Student: A phenylalanine lies among leucines on a helical face of this target, the tail assembly chaperone of Actinoplanes rishiriensis. The binder is a 64-residue miniprotein.

Target: MPSFSLDDIRCAAEAKYGSTDIDLGSRIVKLLNPLRLPKTRRLALVAVQEKLNTEGADQEALLSEALTLVAESSPAAKALMSAVGDDLAVLVEIFARYSEGTQAGEASPSAG

Starting binder: MMSKKDILKAILVIALKIIVIAIKIAEAADGGGGNRRAARSYRRQYRRLRRQLRRLLRELKEED

Predicted complex (target, then binder):
């Protein structure tokens, strides 16, 4: 029976449930695949999404909360938000790429 | 009339919906019973949201 090293298991998990890595130059910020988040953070993310649908919602605060929930740590989330500032187009690209990476939680019908 | 800022905000809302629906698909697949029907419905929503996202991203690039 072949055994697997922990590094091999980590590489396999990262290949299937990979993070979205954003290089700020000074550091790399990892946004964790939603299926690797603990359940409490997944539920909080659902709540953030529901709040974004309400009128009068503070969208920037809610999106900042979403980043904090999916980032590897709060300091990583803060570094990312500081680097983005109020550049909404950059934030859009981050979330668009992150949402594409989450399809690893579903078997993709690539042959359509 | 949608401004560039409104298009960006719509993309962010849709991207987060996609993330949440992917979570719901995975959780429904782990559940038993009637969760299979819910999972199919979520997968259809996921595909529609992905098409919407691509259209908005294309529209955003054309506005630039």
């Amino acid at each position: 029976m072949p055994s697997f090293s922990l590094d091999d298991i980590r590489c396999a998990a990262e290949a299937k449930y990979g993070s979205t890595d954003i290089d700020l130059g000074s550091r790399i910020v990892k946004l964790l695949n939603p299926l690797r988040l603990p359940k409490t953070r997944r539920l909080a993310l659902v709540a953030v999404q529901e709040k974004l649908n309400t009128e009068g919602a503070d969208q920037e605060a809610l999106l900042s909360e979403a980043l904090t929930l999916v980032a590897e740590s709060s300091p990583a989330a803060k570094a990312l938000m500081s680097a983005v500032g109020d550049d909404l187009a950059v934030l859009v690209e981050i979330f668009a790429r992150y949402s594409e990476g989450t399809q690893a939680g579903e078997a993709s019908p690539s042959a359509g | 009339m949608m401004s560039k800022k409104d298009i960006l905000k719509a993309i962010l809302v849709i991207a987060l919906k996609i993330i949440v629906i992917a979570i719901k698909i995975a959780e429904a697949a782990d559940g038993g019973g009637g969760n299979r029907r819910a999972a199919r419905s979520y997968r259809r929503q996921y595909r529609r949201l992905r098409r919407q996202l691509r259209r908005l991203l294309r529209e955003l690039k054309e506005e630039d």

Tutor: That is target F95, which the binder's first helix crosses while its second reaches toward Q103. Every structure and binding change here is computed, and none is measured.

Student: In the first trial, do L to A at position 8 and I to M at position 11 diminish binding?

Tutor: Yes, predicted binding is diminished. Binder L8 touches target L88, A89 and V92, whereas alanine reaches only L88. Methionine keeps I11's contact with V92. Lost nonpolar coverage may be the cost, but the changes are not separated.

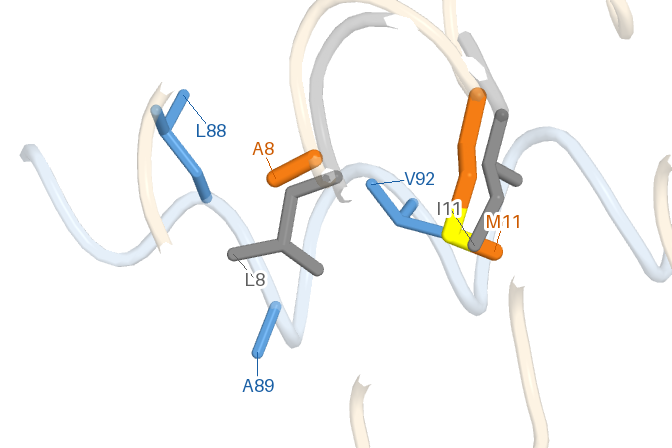
L to A at position 8 and I to M at position 11, with old side chains gray, new ones orange, and target L88, A89 and V92 blue. Only one of the repeated predictions is pictured each time, with dashes for its possible hydrogen bonds; the text goes by what most predictions agree on, which may be fewer bonds.

Student: Would V to I at position 13 be considered affinity-maturing?

Tutor: No, predicted affinity stays flat. Either side chain only grazes target Q59, so the extra carbon probably finds little to cover.

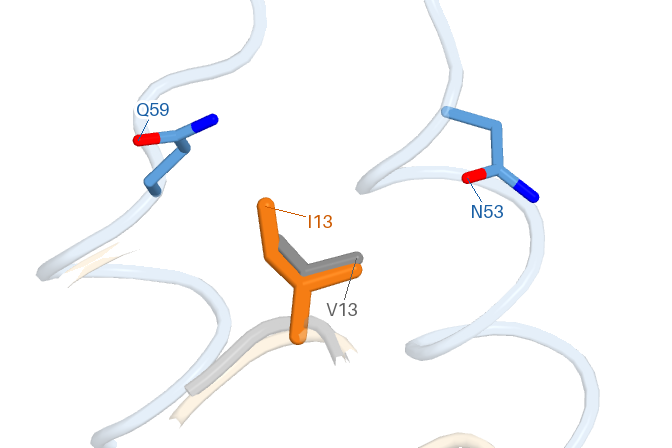
V to I at position 13, near target N53 and Q59.

Student: Is L to A at position 12 with I to A at position 19 a stronger binder, a weaker one, or no change?

Tutor: A stronger binder, as modelled, and it becomes the parent sequence. Binder A12 keeps target L63, V92 and F95 but gives up L88 and L91; A19 keeps P34 but gives up Y98 and S99. Meanwhile, binder L16 gains target A66 and V20 gains L45. Smaller side chains may let the helix settle closer, though neither change can take sole credit.

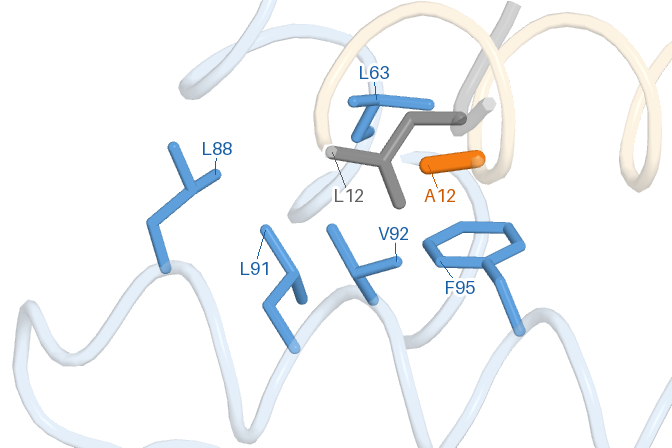
L to A at position 12, with target L63, L88, L91, V92 and F95.

Student: Is binding diminished by A to V at position 12 with V to A at position 20?

Tutor: Yes, greatly, in the prediction. Binder V12 loses target F95, and A20 loses L45 and V46, retaining only Q49. Either change could disturb the nonpolar fit.

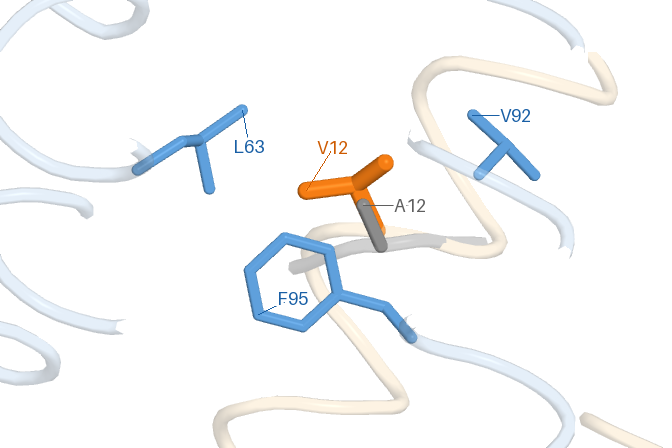
A to V at position 12, with target L63, V92 and F95.

Student: Does I to V at position 23 mature affinity?

Tutor: No, it erodes computed affinity. Both residues meet target P34 and R42, so the contacts don't explain it. Perhaps the longer isoleucine fills the space better.

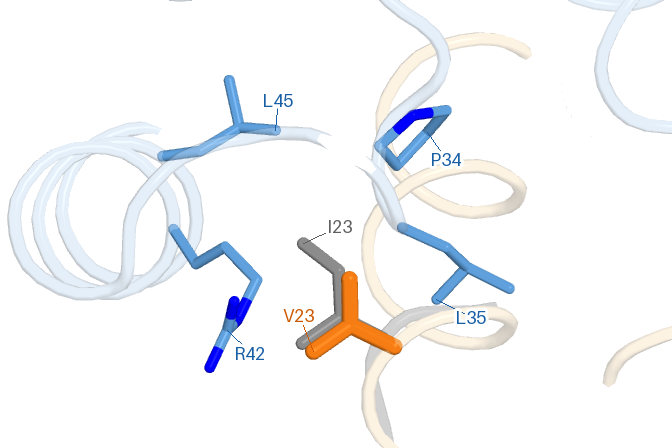
I to V at position 23, with target P34, L35, R42 and L45.

Student: Where does K to I at position 9 belong: stronger, weaker or unchanged?

Tutor: Predicted stronger, and it is the new parent sequence. Isoleucine keeps lysine's contact with target L88 and adds Q59, while binder K5 gains a salt bridge to target E60. A nonpolar side chain plausibly suits the leucine neighbor better than a charged one.

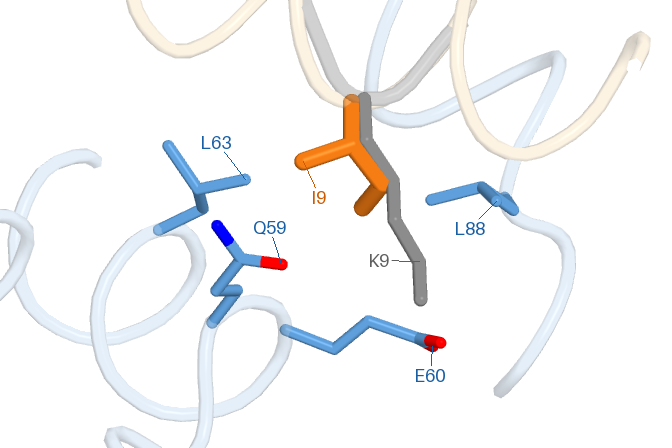
K to I at position 9, with target Q59, E60, L63 and L88.

Student: Does binding fall with A to P at position 15 and R to L at position 43?

Tutor: Yes, modelled binding falls. Binder P15 keeps target F95 and adds S99, and L43 meets A107 where arginine skimmed A104. However, binder E27 loses its salt bridge to target R42. Proline lacks the backbone hydrogen a helix needs, making it the likelier culprit.

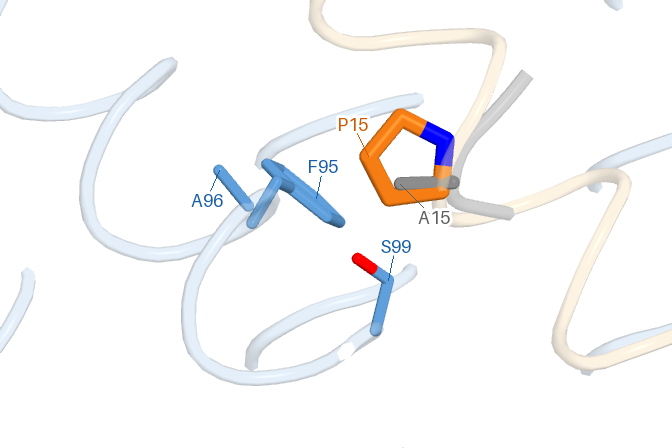
A to P at position 15, with target F95, A96 and S99.

Student: On this parent sequence, is V to I at position 13 affinity-maturing?

Tutor: No, computed affinity stays level. Valine brushes target L52 and L63, and isoleucine rests more firmly on L52, with no evident benefit.

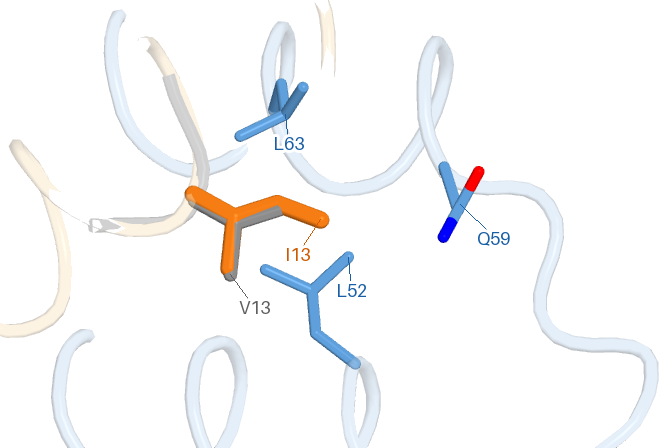
V to I at position 13, with target L52, Q59 and L63.

Student: How would you sort A to V at position 12 with V to I at position 20?

Tutor: As a much weaker binder, by prediction. Binder V12 adds target V92 to L63 and F95, but I20 loses L45, and the K5 salt bridge to target E60 disappears. Both pairs containing V12 fare badly, so its branching near the backbone may fit poorly, although position 20 changes each time too.

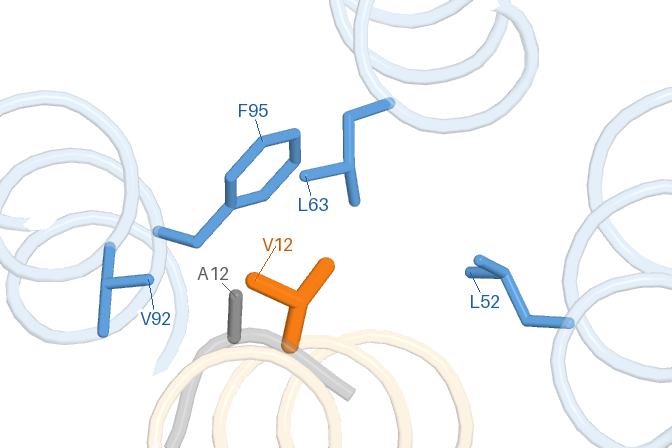
A to V at position 12, with target L52, L63, V92 and F95.

Student: Do L to D at position 16 and R to H at position 50 diminish binding?

Tutor: Yes, predicted binding drops sharply. Binder L16 lies against target L45, Q49 and A66; aspartate meets only L52. Histidine touches target Q103 but loses arginine's hydrogen bonds to the S99 and T102 backbone. Placing a charge among leucines is probably costly, though this pair cannot prove it.

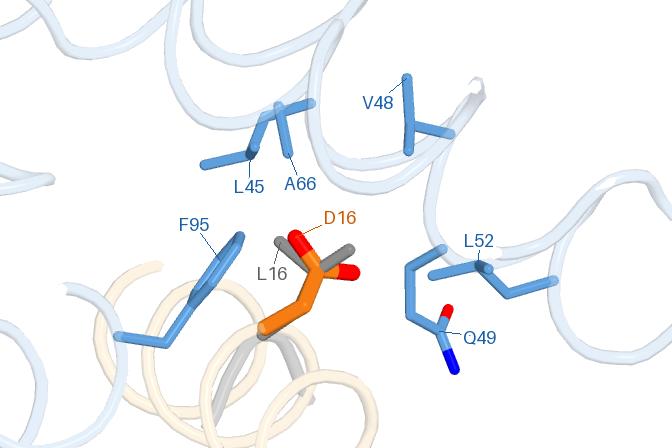
L to D at position 16, with target L45, V48, Q49, L52, A66 and F95.

Student: Would L to V at position 16 with L to I at position 57 mature affinity?

Tutor: No, modelled affinity holds steady. Binder V16 keeps target Q49 and trades L45 and A66 for L52 and F95, while position 57 still only skims A96. Position 16 seems to tolerate a smaller side chain that remains nonpolar.

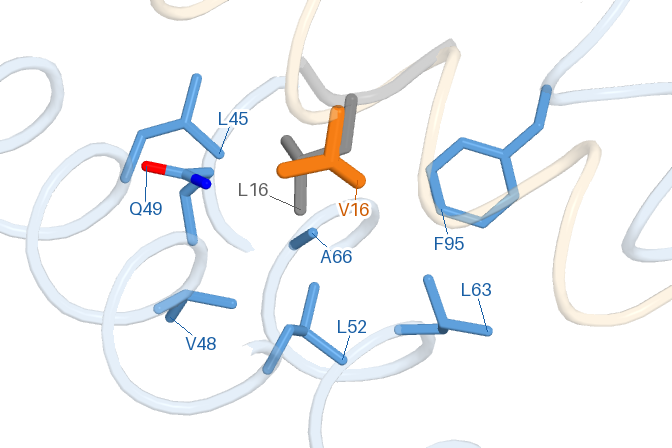
L to V at position 16, with target L45, Q49, L52, A66 and F95.

Student: Stronger, weaker or unchanged for I to L at position 25 with L to Y at position 57?

Tutor: Weaker, as computed. Binder position 25 loses its faint touch on target A104, and Y57 hydrogen-bonds to E93 where leucine grazed A96. These contacts leave the decline unexplained.

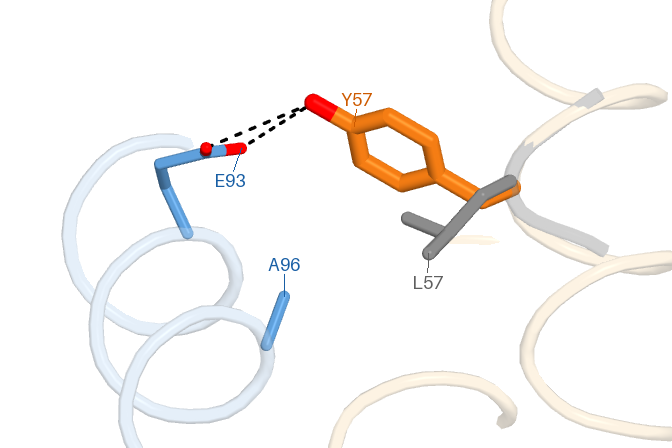
L to Y at position 57, with target E93 and A96.

Student: Is binding diminished by S to T at position 3?

Tutor: No, it is predicted to be undiminished, and no better. Neither residue in this binder loop makes lasting contact with the target.

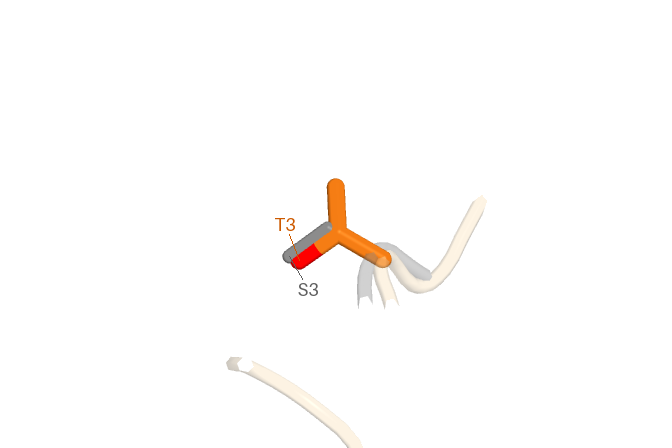
S to T at position 3, with no target residue close enough to draw.

Student: Does A to T at position 22 count as affinity-maturing?

Tutor: No, expected affinity is flat. Alanine brushes target L35, T102 and Q103, while threonine settles against L35. Binder I18 and Y46 lose contact with target T102, and the E27 salt bridge to R42 goes, so gains and losses may cancel.

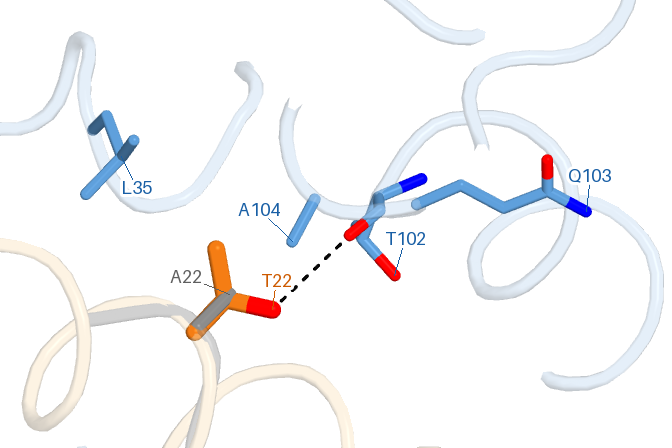
A to T at position 22, with target L35, T102, Q103 and A104.

Student: Which bin takes L to W at position 8 with L to F at position 57?

Tutor: Far weaker, in the prediction. Binder W8 keeps target L88, A89 and V92, and F57 presses more firmly on A96. No lost contact explains it, but bulky rings might hold the helices away from the target.

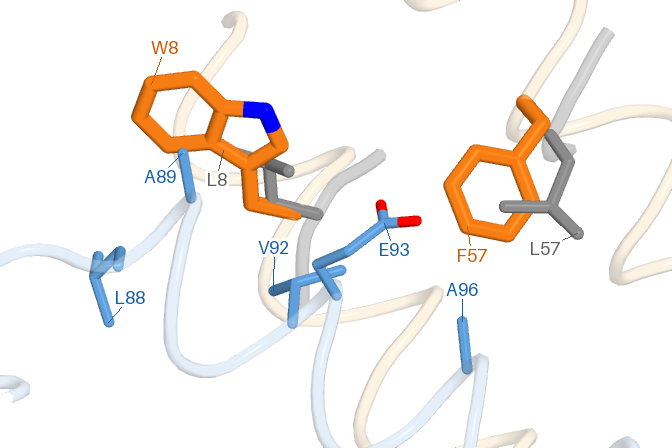
L to W at position 8 and L to F at position 57, with target L88, A89, V92, E93 and A96.

Student: Do R to V at position 50 and K to A at position 61 reduce binding?

Tutor: No, predicted binding is enhanced, and this becomes the parent sequence. Binder V50 gives up the hydrogen bonds to the backbone of target S99 and T102 and rests against Q103, while binder A22 and Y46 gain target E106. Position 61 has no stable contact either way. The second helix may sit better, though the two changes remain untested separately.

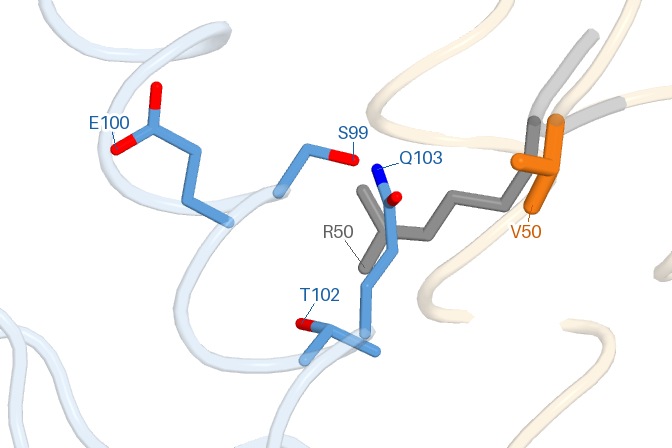
R to V at position 50, with target S99, E100, T102 and Q103.

Student: Would I to S at position 9 mature affinity?

Tutor: No, it severely erodes modelled affinity. Isoleucine lies firmly against target Q59 and L88, whereas small, polar serine only brushes them and V92. Together with the lysine comparison, this suggests the spot needs nonpolar bulk.

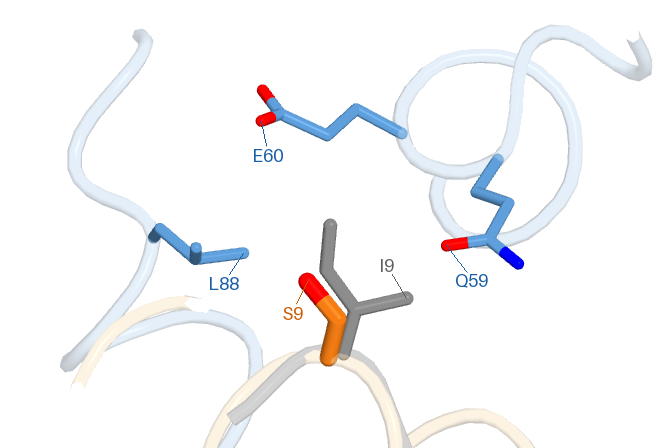
I to S at position 9, with target Q59, E60 and L88.

Student: Is A to D at position 26 stronger, weaker or the same?

Tutor: Predicted weaker. Both residues touch target L35, an unfavorable partner for a charge, and neighboring binder E27 loses its salt bridge to target R42. That bridge also vanished with threonine at 22, at no net cost, so its loss may not be the whole reason.

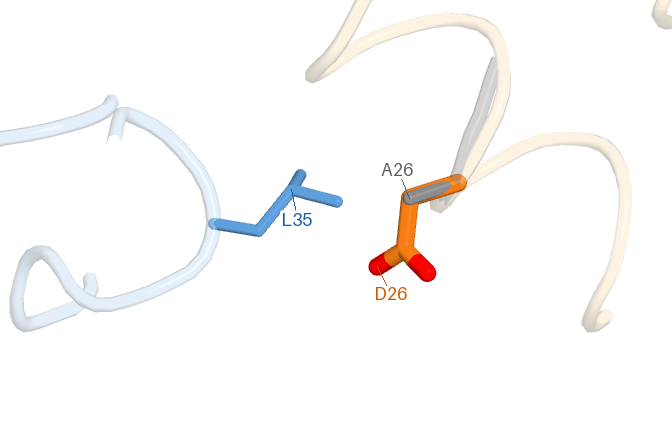
A to D at position 26, with target L35.

Student: Is binding diminished by A to T at position 22 together with A to D at position 26?

Tutor: Yes, computed binding is diminished. Binder position 22 moves from target E106 to T102, D26 stays against L35, and the E27 bridge is again lost. Aspartate alone causes a decline, so it probably accounts for this one.

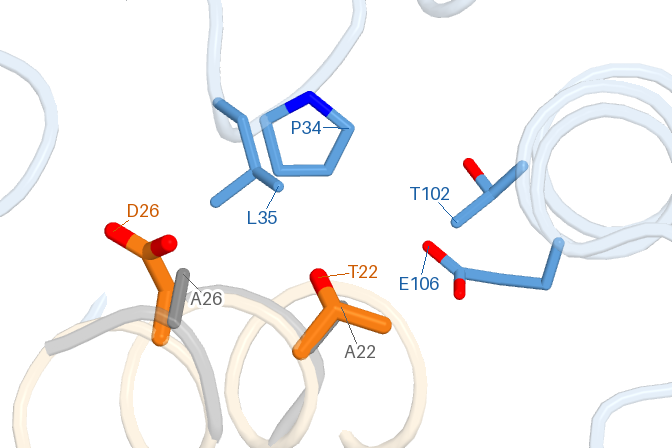
A to T at position 22 and A to D at position 26, with target P34, L35, T102 and E106.

Student: Which design is best overall?

Tutor: The one carrying K to I at position 9, L to A at 12, I to A at 19, R to V at 50 and K to A at 61. It is predicted to bind far better than the start, with a confidently modelled interface.

Final binder: MMSKKDILIAIAVIALKIAVIAIKIAEAADGGGGNRRAARSYRRQYRRLVRQLRRLLRELAEED

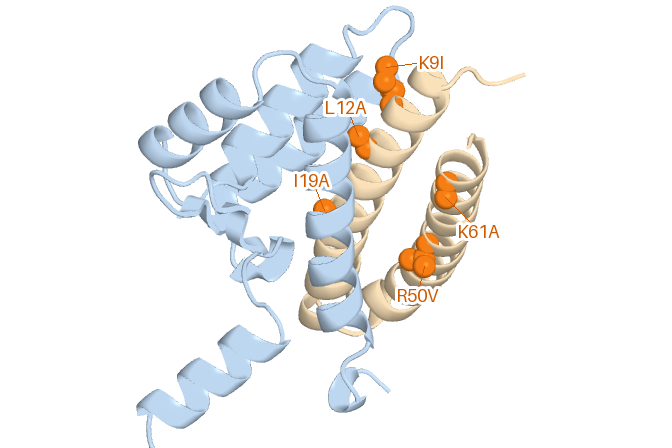
The final complex, with the target pale blue, the binder pale orange, and side chains that differ from the start as orange spheres.

Student: What does this target want from a binder?

Tutor: The predictions favor a closely fitted, nonpolar first helix. Medium aliphatic side chains suit binder positions 8, 9 and 11 near target L88 and V92, positions 16 and 20 near L45 and Q49, and position 23, where isoleucine beats valine against P34. Alanines suit positions 12 and 15 over target F95, 19 beside P34, and 26 beside L35. Binder K5 and E27 supply flanking salt bridges to target E60 and R42, while Y46 and V50 on the second helix meet E106 and Q103.

The predictions disfavor serine or lysine at binder position 9 and aspartate at 26. Paired changes also argue, less certainly, against valine at 12, proline at 15, aspartate at 16, alanine or tryptophan at 8, and aromatic rings at 57.